The target was a DUF952 domain protein: MSEKQPAPSTINYVYKIVTASSVNPRYTFPRPIPASHVFALSELEANDGFIHLSTAGQLSGTLNRFFKDDPQVVLLKCDYKRLSGWKVVKWEPASNGANFPHLYAQLEGENVESFKDLVKGQGETSWDAALQRARQEGWLQD

The starting nanobody, numbered sequentially like the target, was: EVQLVESGGGVVQPGGSLRLSCVASRIIDSGNIRAWYRQTPGNQRDWLATIFFGGQAVYADSVKGRFTVSRDNAKNTVYLQMNSLRPEDTALYYCRDPAYDYWGQGTLVTVSS

Predicted structure:
């Protein structure tokens, strides 16, 4: 019943989708990011008790479902082996049966390898083209 | 193998205050995340507040401004300070570790009108 998906040992990066500060200033963070910076939780994450992360392949579904009306987001890129080596990451099913990485700890600046402002282009009704551009640039990696 | 133990419940008049505690039996789980819930008979548990190891806390709208969660990481203890209590706050209060889905047995708070 579960969808086929990569084993955690084959994943190099996981991503946090952050609401752009232009949409909600609560999610503003310093640039460059201090190692000790603690990223703000959403109300959903506080209620769930974990931070929602995505693989590169999961970003399209998540962005198009939950961020489709946002003109931009920020993606925080995290080295999965370093993150999961000292913070609890569990792969747990979402409502569609696919397993998503859940971080049961604070996300801090030292966990973030780099970030990208992801912007939908003029006339784009989904995130797919923006994600493809990030892959073509070599930034968005599995 | 880890137990969460809530304490500090009791009977209090409307407008009163109580401080609940939640102690974990072992430090080895680090206590990265703790959450408070409450439950009345016949209803699901309602989320109240979550606190992370570094102290970031988030509250449900129903308790914001009246309840404060805090933690003492050296004692592996989290606290729920409840002020301006109302009869509607009468419930069994639970502490949870969401990473391992550990729950305490609960501590009863009764706000008598």
């Amino acid at each position: 019943m579960s969808e086929k998906q990569p084993a955690p040992s084959t994943i190099n990066y996981v991503y946090k989708i952050v609401t752009a500060s232009s949409v909600n200033p609560r999610y503003t963070f310093p640039r460059p990011i201090p190692a000790s910076h603690v990223f703000a939780l959403s109300e959903l994450e506080a209620n769930d008790g974990f931070i929602h992360l995505s693989t590169a392949g999961q970003l399209s579904g998540t962005l198009n479902r939950f961020f489709k009306d946002d003109p931009q987001v920020v993606l925080l890129k995290c080295d999965y082996k370093r993150l999961s080596g000292w913070k609890v990451v569990k792969w747990e099913p979402a409502s569609n049966g696919a397993n998503f990485p859940h971080l049961y700890a604070q996300l801090e600046g030292e966990n973030v390898e780099s970030f990208k402002d992801l912007v939908k282009g003029q006339g784009e009704t989904s995130w797919d083209a923006a994600l493809q551009r990030a892959r073509q640039e070599g930034w968005l990696q599995d | 193998e880890v137990q969460l133990v809530e304490s500090g419940g009791g009977v209090v008049q409307p407008g009163g205050s109580l401080r609940l505690s939640c102690v974990a039996s072992r430090i080895i789980d680090s206590g990265n995340i703790r959450a408070w819930y409450r439950q009345t008979p016949g209803n699901q548990r309602d989320w109240l507040a979550t606190i992370f190891f570094g102290g970031q806390a988030v509250y449900a709208d129903s308790v914001k401004g009246r309840f404060t969660v805090s933690r003492d990481n050296a004692k592996n203890t989290v606290y729920l300070q409840m002020n301006s209590l109302r009869p509607e706050d009468t419930a069994l209060y639970y502490c949870r570790d969401p990473a391992y889905d550990y729950w305490g047995q609960g501590t009863l708070v009764t706000v008598s009108s």

All complexes were modelled, and every binding outcome was predicted from them rather than measured.

The first variant, Asn32→Asp + Tyr100→Lys, placed charges in the binder's CDR1 and CDR3 loops and gave a predicted loss. Neither it nor the starting design could be placed reliably on the target, so no contacts explained the result.

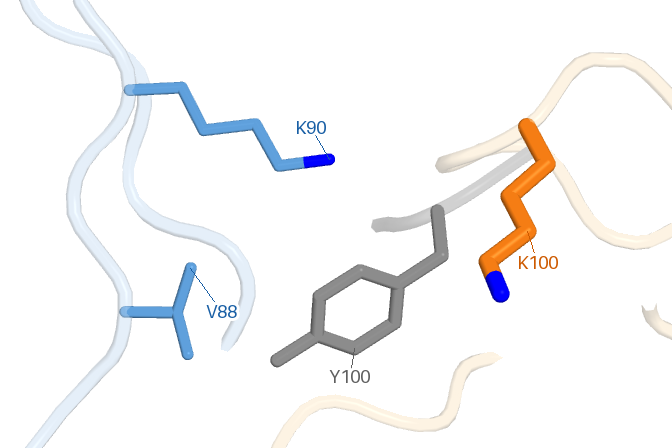
Tyr100→Lys is shown with target Val88 and Lys90, with the old side chain in gray, the new one in orange and target residues in blue. These views use one predicted model apiece and draw its polar contacts as dashes; only those that persist from model to model count as bonds in the text.

With Gly54→Gln + Pro98→Met, in CDR2 and CDR3, predicted affinity decreased. The binding geometry remained uncertain, and the starting design stayed as the parent sequence.

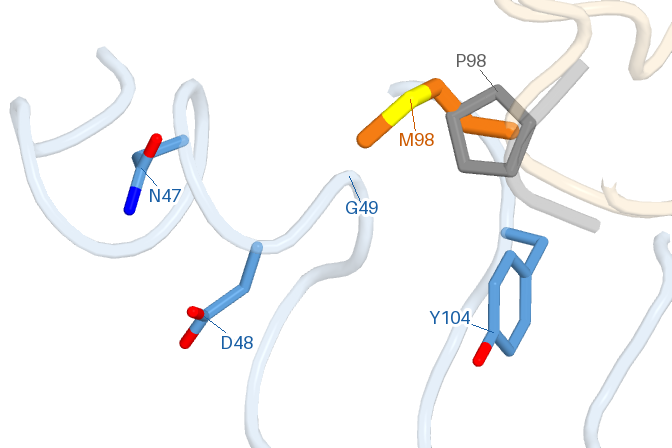
Pro98→Met is shown with target Asn47, Asp48, Gly49 and Tyr104.

Asn32→Ile + Pro98→Ile, in CDR1 and CDR3, also brought a predicted loss. Branched hydrophobic side chains at these positions produced no well-defined complex from which to read a cause.

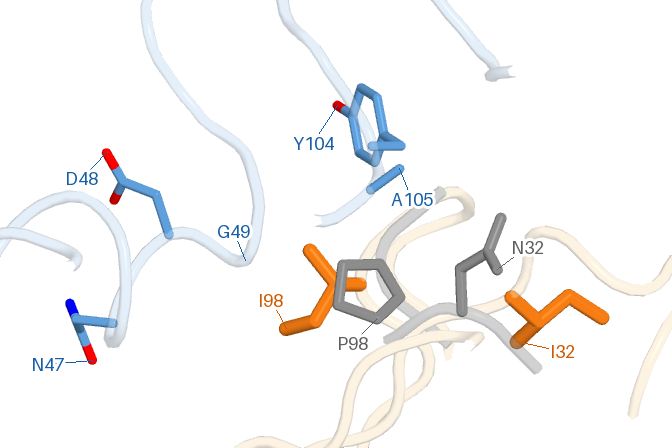
Asn32→Ile + Pro98→Ile appears with target Asn47, Asp48, Gly49, Tyr104 and Ala105.

With Ile33→Val + Thr50→Val, in CDR1 and CDR2, the modelled interface improved greatly. The binder now took a definite position, with its Val33 against target Gly49 and Tyr104 and its Val50 against Ala46 in a target helix. Both replacements were subtle: one removed a single carbon, and the other exchanged a hydroxyl for a methyl. Compact nonpolar groups probably suited these surfaces, although the two contributions could not be separated. This variant became the parent sequence.

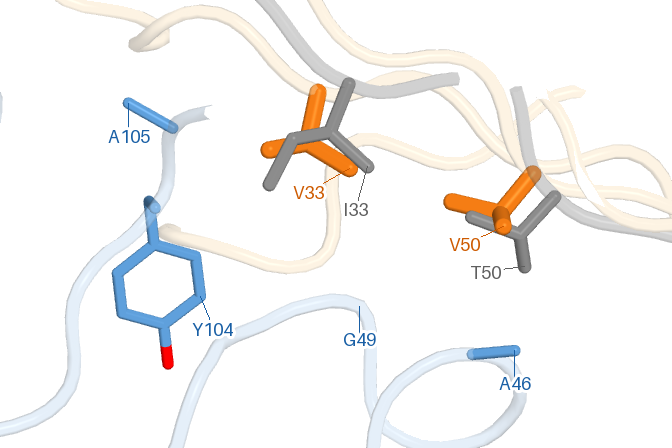
Ile33→Val + Thr50→Val is shown with target Ala46, Gly49, Tyr104 and Ala105.

Val33→Pro + Val50→Thr was predicted to destabilize the complex severely. The valine contacts with target Gly49, Tyr104 and Ala46 gave way to an uncertain arrangement. Proline may have distorted CDR1, or the restored hydroxyl may have been poorly matched to the alanine's methyl group.

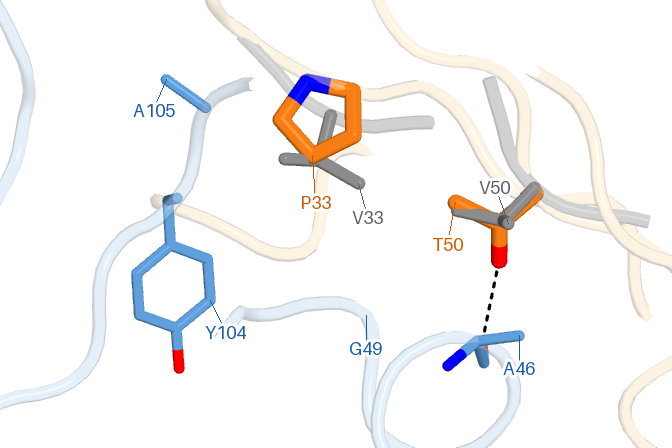
Val33→Pro + Val50→Thr appears with target Ala46, Gly49, Tyr104 and Ala105.

Gln56→Val + Ala99→Phe, in CDR2 and CDR3, produced a large predicted loss. Binder Gln56 had lain against target Val38, Leu41 and Gln106, hydrogen-bonding to the backbone of Phe39 and, through its own backbone, to Gln106. Valine kept only the packing against Gln106, and binder Gly55 also lost its backbone hydrogen bond to that residue. Binder Phe99 added packing against target Val88 and Lys90, so the broken polar network seemed the likelier cause.

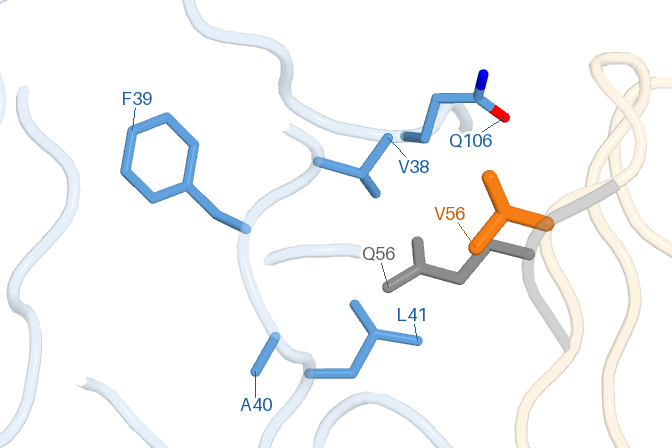
Gln56→Val is shown with target Val38, Phe39, Leu41 and Gln106.

Predicted affinity decreased sharply with Val33→Pro + Ala99→Leu. Leucine retained alanine's contact with target Tyr104 and backbone hydrogen bond to Lys90, while adding packing against Val88 and Lys90. Proline still met target Tyr104 but no longer Gly49, which binder Phe52 now touched. Both variants containing Pro33 had fared badly, suggesting that its rigid ring or missing backbone NH was unsuitable there, though it was never tested alone.

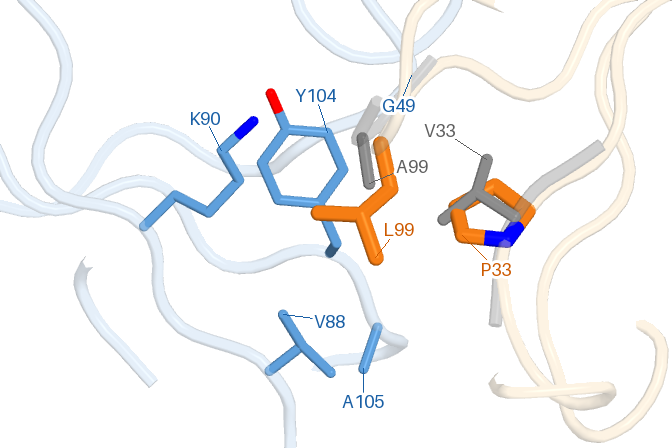
Val33→Pro + Ala99→Leu appears with target Gly49, Val88, Lys90 and Tyr104.

The modelled interface deteriorated markedly with Gly31→Ile + Val50→Pro, in CDR1 and CDR2. In the parent sequence, Gly31 had only grazed target Val88, and Val50 had rested on target Ala46. The variant had no dependable placement. Crowding by isoleucine and backbone strain from proline were both plausible causes.

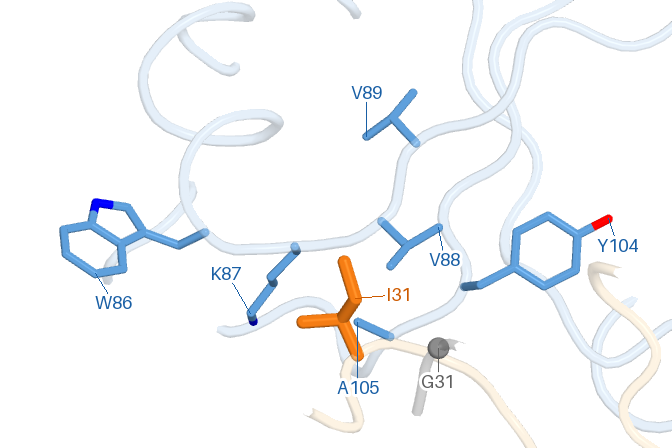
Gly31→Ile is overlaid on the parent sequence's pose, with target Trp86, Val88 and Tyr104.

Asn32→Asp + Val58→Met, in CDR1 and CDR2, yielded a predicted gain. Binder Val58 had contacted target Leu41 and Ala46, and the longer, flexible methionine kept both while reaching Ser42 and Glu43, where a loop meets a helix. Binder Asn32 had merely brushed target Tyr104, and aspartate made no lasting contact. Methionine's broader packing was thus the more evident explanation, without excluding an indirect effect of aspartate. Both replacements were carried forward.

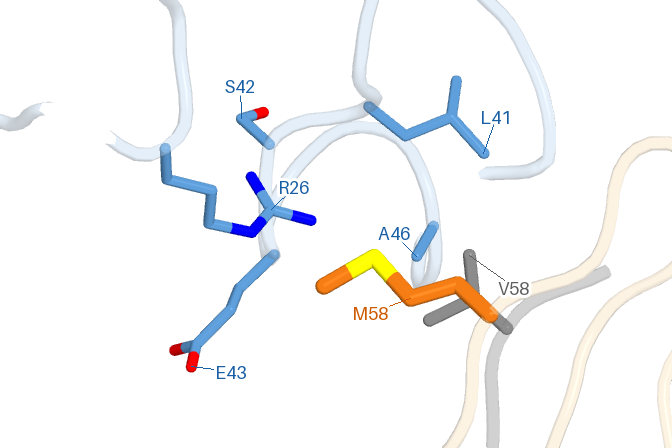
Val58→Met is shown with target Leu41, Ser42, Glu43 and Ala46.

The CDR3 pair Pro98→Arg + Tyr100→Trp left predicted affinity essentially unchanged. Arginine preserved proline's contact with target Gly49, lay against Asp48 and hydrogen-bonded to the backbones of Asn47 and Asp48. Tryptophan settled against target Lys90, which tyrosine had scarcely reached. However, binder framework residue Trp47 lost its hydrogen bond to the backbone of target Ala46. That loss, or the cost of ordering and desolvating arginine, may have offset the additions. The parent sequence was retained.

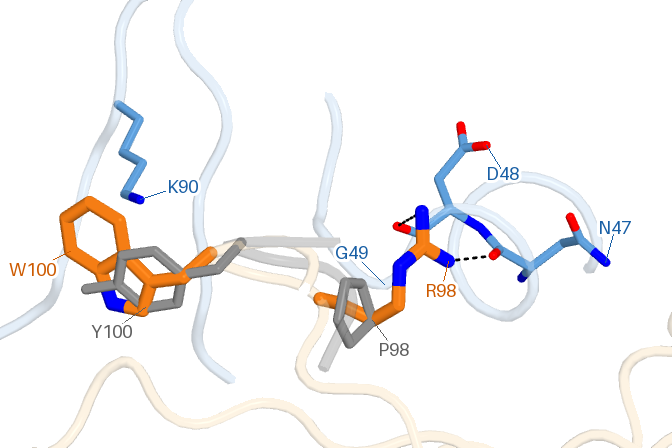
Pro98→Arg + Tyr100→Trp appears with target Asn47, Asp48, Gly49 and Lys90.

Ser30→Pro + Phe52→Ile, in CDR1 and CDR2, was predicted to destabilize the complex strongly. Binder Ser30 had only skimmed target Trp86, Val88 and Tyr104, whereas binder Phe52 had spanned target Leu41, Gly49, Phe50, Tyr104 and Ala105. The variant could not be positioned with confidence. Isoleucine probably could not substitute for a broad aromatic ring bridging several loops, although proline may also have disturbed CDR1.

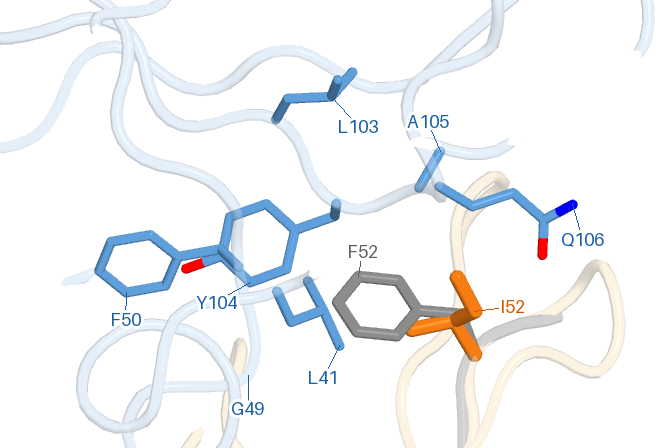
Phe52→Ile is overlaid on the parent sequence's pose, with target Leu41, Gly49, Phe50, Tyr104 and Ala105.

Val50→Ser + Arg96→Asn, in CDR2 and CDR3, gave a large predicted loss and no clear binding mode. Binder Arg96 had made only glancing contact with target Asn47, while Val50 had covered target Ala46. A small polar serine would be expected to cover that methyl poorly, consistent with the earlier threonine variant, but the arginine might also have supported the shape of CDR3.

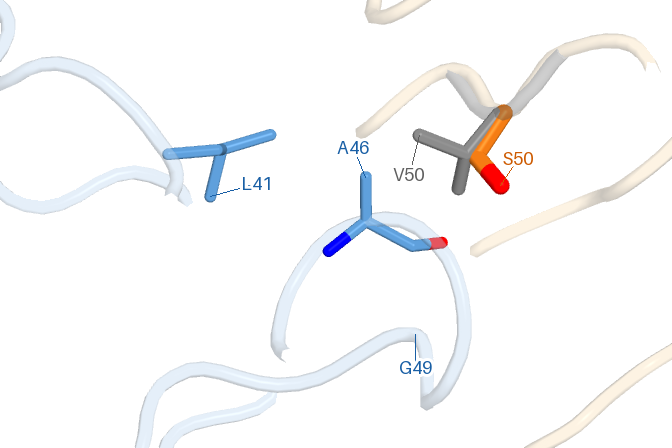
Val50→Ser is overlaid on the parent sequence's pose, with target Leu41, Ala46 and Gly49.

With Val33→Asn + Met58→Val, the modelled interface deteriorated. Asparagine traded packing against target Gly49 and Tyr104 for a hydrogen bond to the Gly49 backbone, and binder Val58 no longer reached target Ser42 or Glu43. Binder Phe52 also lost target Tyr104 while gaining Ile51. The new contacts apparently did not repay the lost packing.

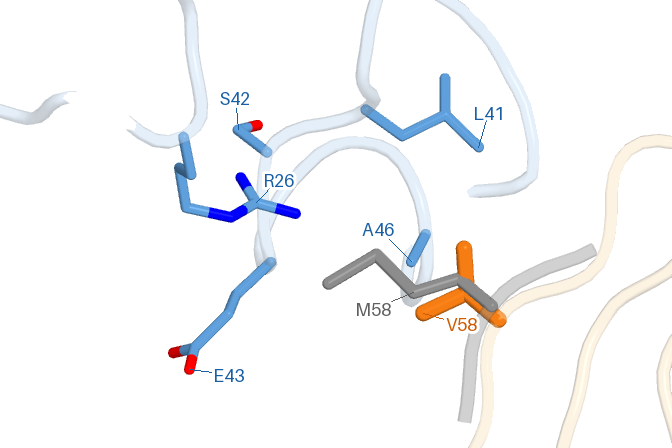
Met58→Val is shown with target Leu41, Ser42, Glu43 and Ala46.

With Asp29→Phe + Ala99→Phe, in CDR1 and CDR3, predicted affinity increased. Binder Asp29 had lacked a steady partner, whereas Phe29 rested on target Val88. Binder Phe99 kept alanine's contact with target Tyr104 and backbone hydrogen bond to Lys90, and added packing against Val88 and Lys90. Together the rings probably buried more nonpolar surface around that valine. Phe99 had made the same contacts alongside Gln56→Val, which strengthened the inference that removing glutamine caused that earlier loss. Both phenylalanines were kept.

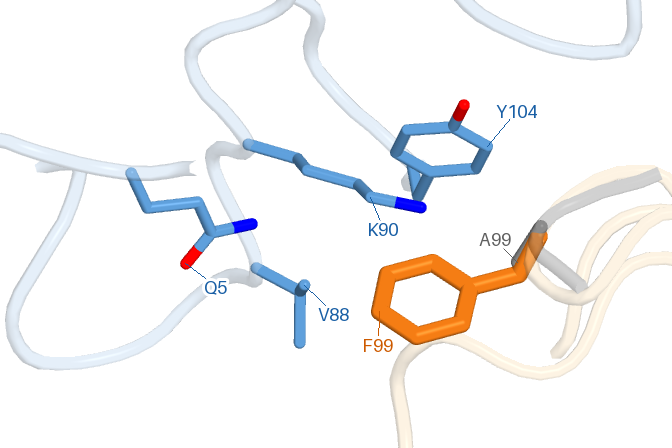
Ala99→Phe is shown with target Val88, Lys90 and Tyr104.

Gly54→Asp + Phe99→His, in CDR2 and CDR3, led to a steep predicted loss, with no reliable geometry for the complex. Binder Gly54 had lightly touched target Gln106, and aspartate may have introduced unwelcome charge or restricted the loop. Histidine, being more polar than phenylalanine, may also have been less suited to target Val88, Lys90 and Tyr104.

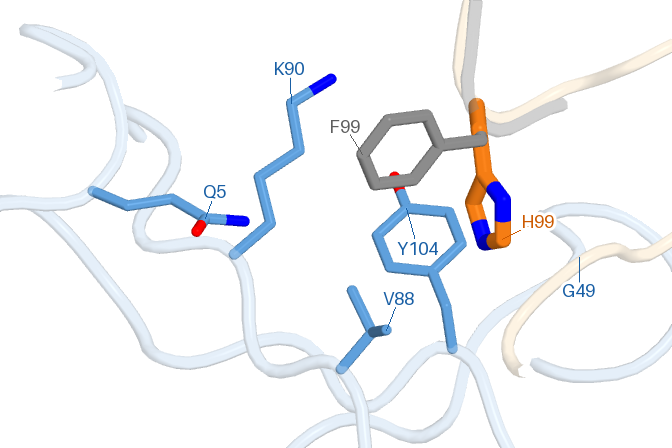
Phe99→His is overlaid on the parent sequence's pose, with target Val88, Lys90 and Tyr104.

The best design overall carried Asp29→Phe + Asn32→Asp + Ile33→Val + Thr50→Val + Val58→Met + Ala99→Phe. It had a confidently modelled interface and showed a large predicted gain over the start.

Its sequence was: EVQLVESGGGVVQPGGSLRLSCVASRIIFSGDVRAWYRQTPGNQRDWLAVIFFGGQAMYADSVKGRFTVSRDNAKNTVYLQMNSLRPEDTALYYCRDPFYDYWGQGTLVTVSS

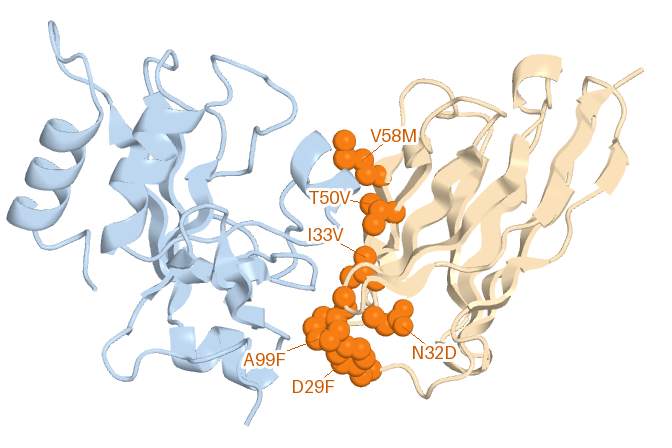
The final complex is shown with the target in pale blue, the binder in pale orange and side chains differing from the start as orange spheres.

Against this target, the predictions favored closely fitted nonpolar side chains supported by hydrogen bonds to the backbone. Compact valines suited binder position 33, against target Gly49 and Tyr104, and position 50, against target Ala46. An aromatic ring at binder position 52 bridged target Leu41, Phe50, Tyr104 and Ala105, a long methionine at 58 extended to target Ser42 and Glu43, and phenylalanines at 29 and 99 converged on target Val88. Binder Gln56 supplied polar links to target Phe39 and Gln106, while framework Tyr37 and Trp47 bonded to the backbones of target Asn47 and Ala46, respectively. Binder Pro98 met target Gly49, and binder Asp61 remained near target Glu43, a possible repulsion left untested.

The predictions disfavored variants with proline at binder positions 30, 33 or 50, polar side chains at 33, 50 or 99, larger residues in place of Gly31 or Gly54, or the removal of Phe52 or Gln56. Because replacements always came in pairs, each single-position preference remained an inference.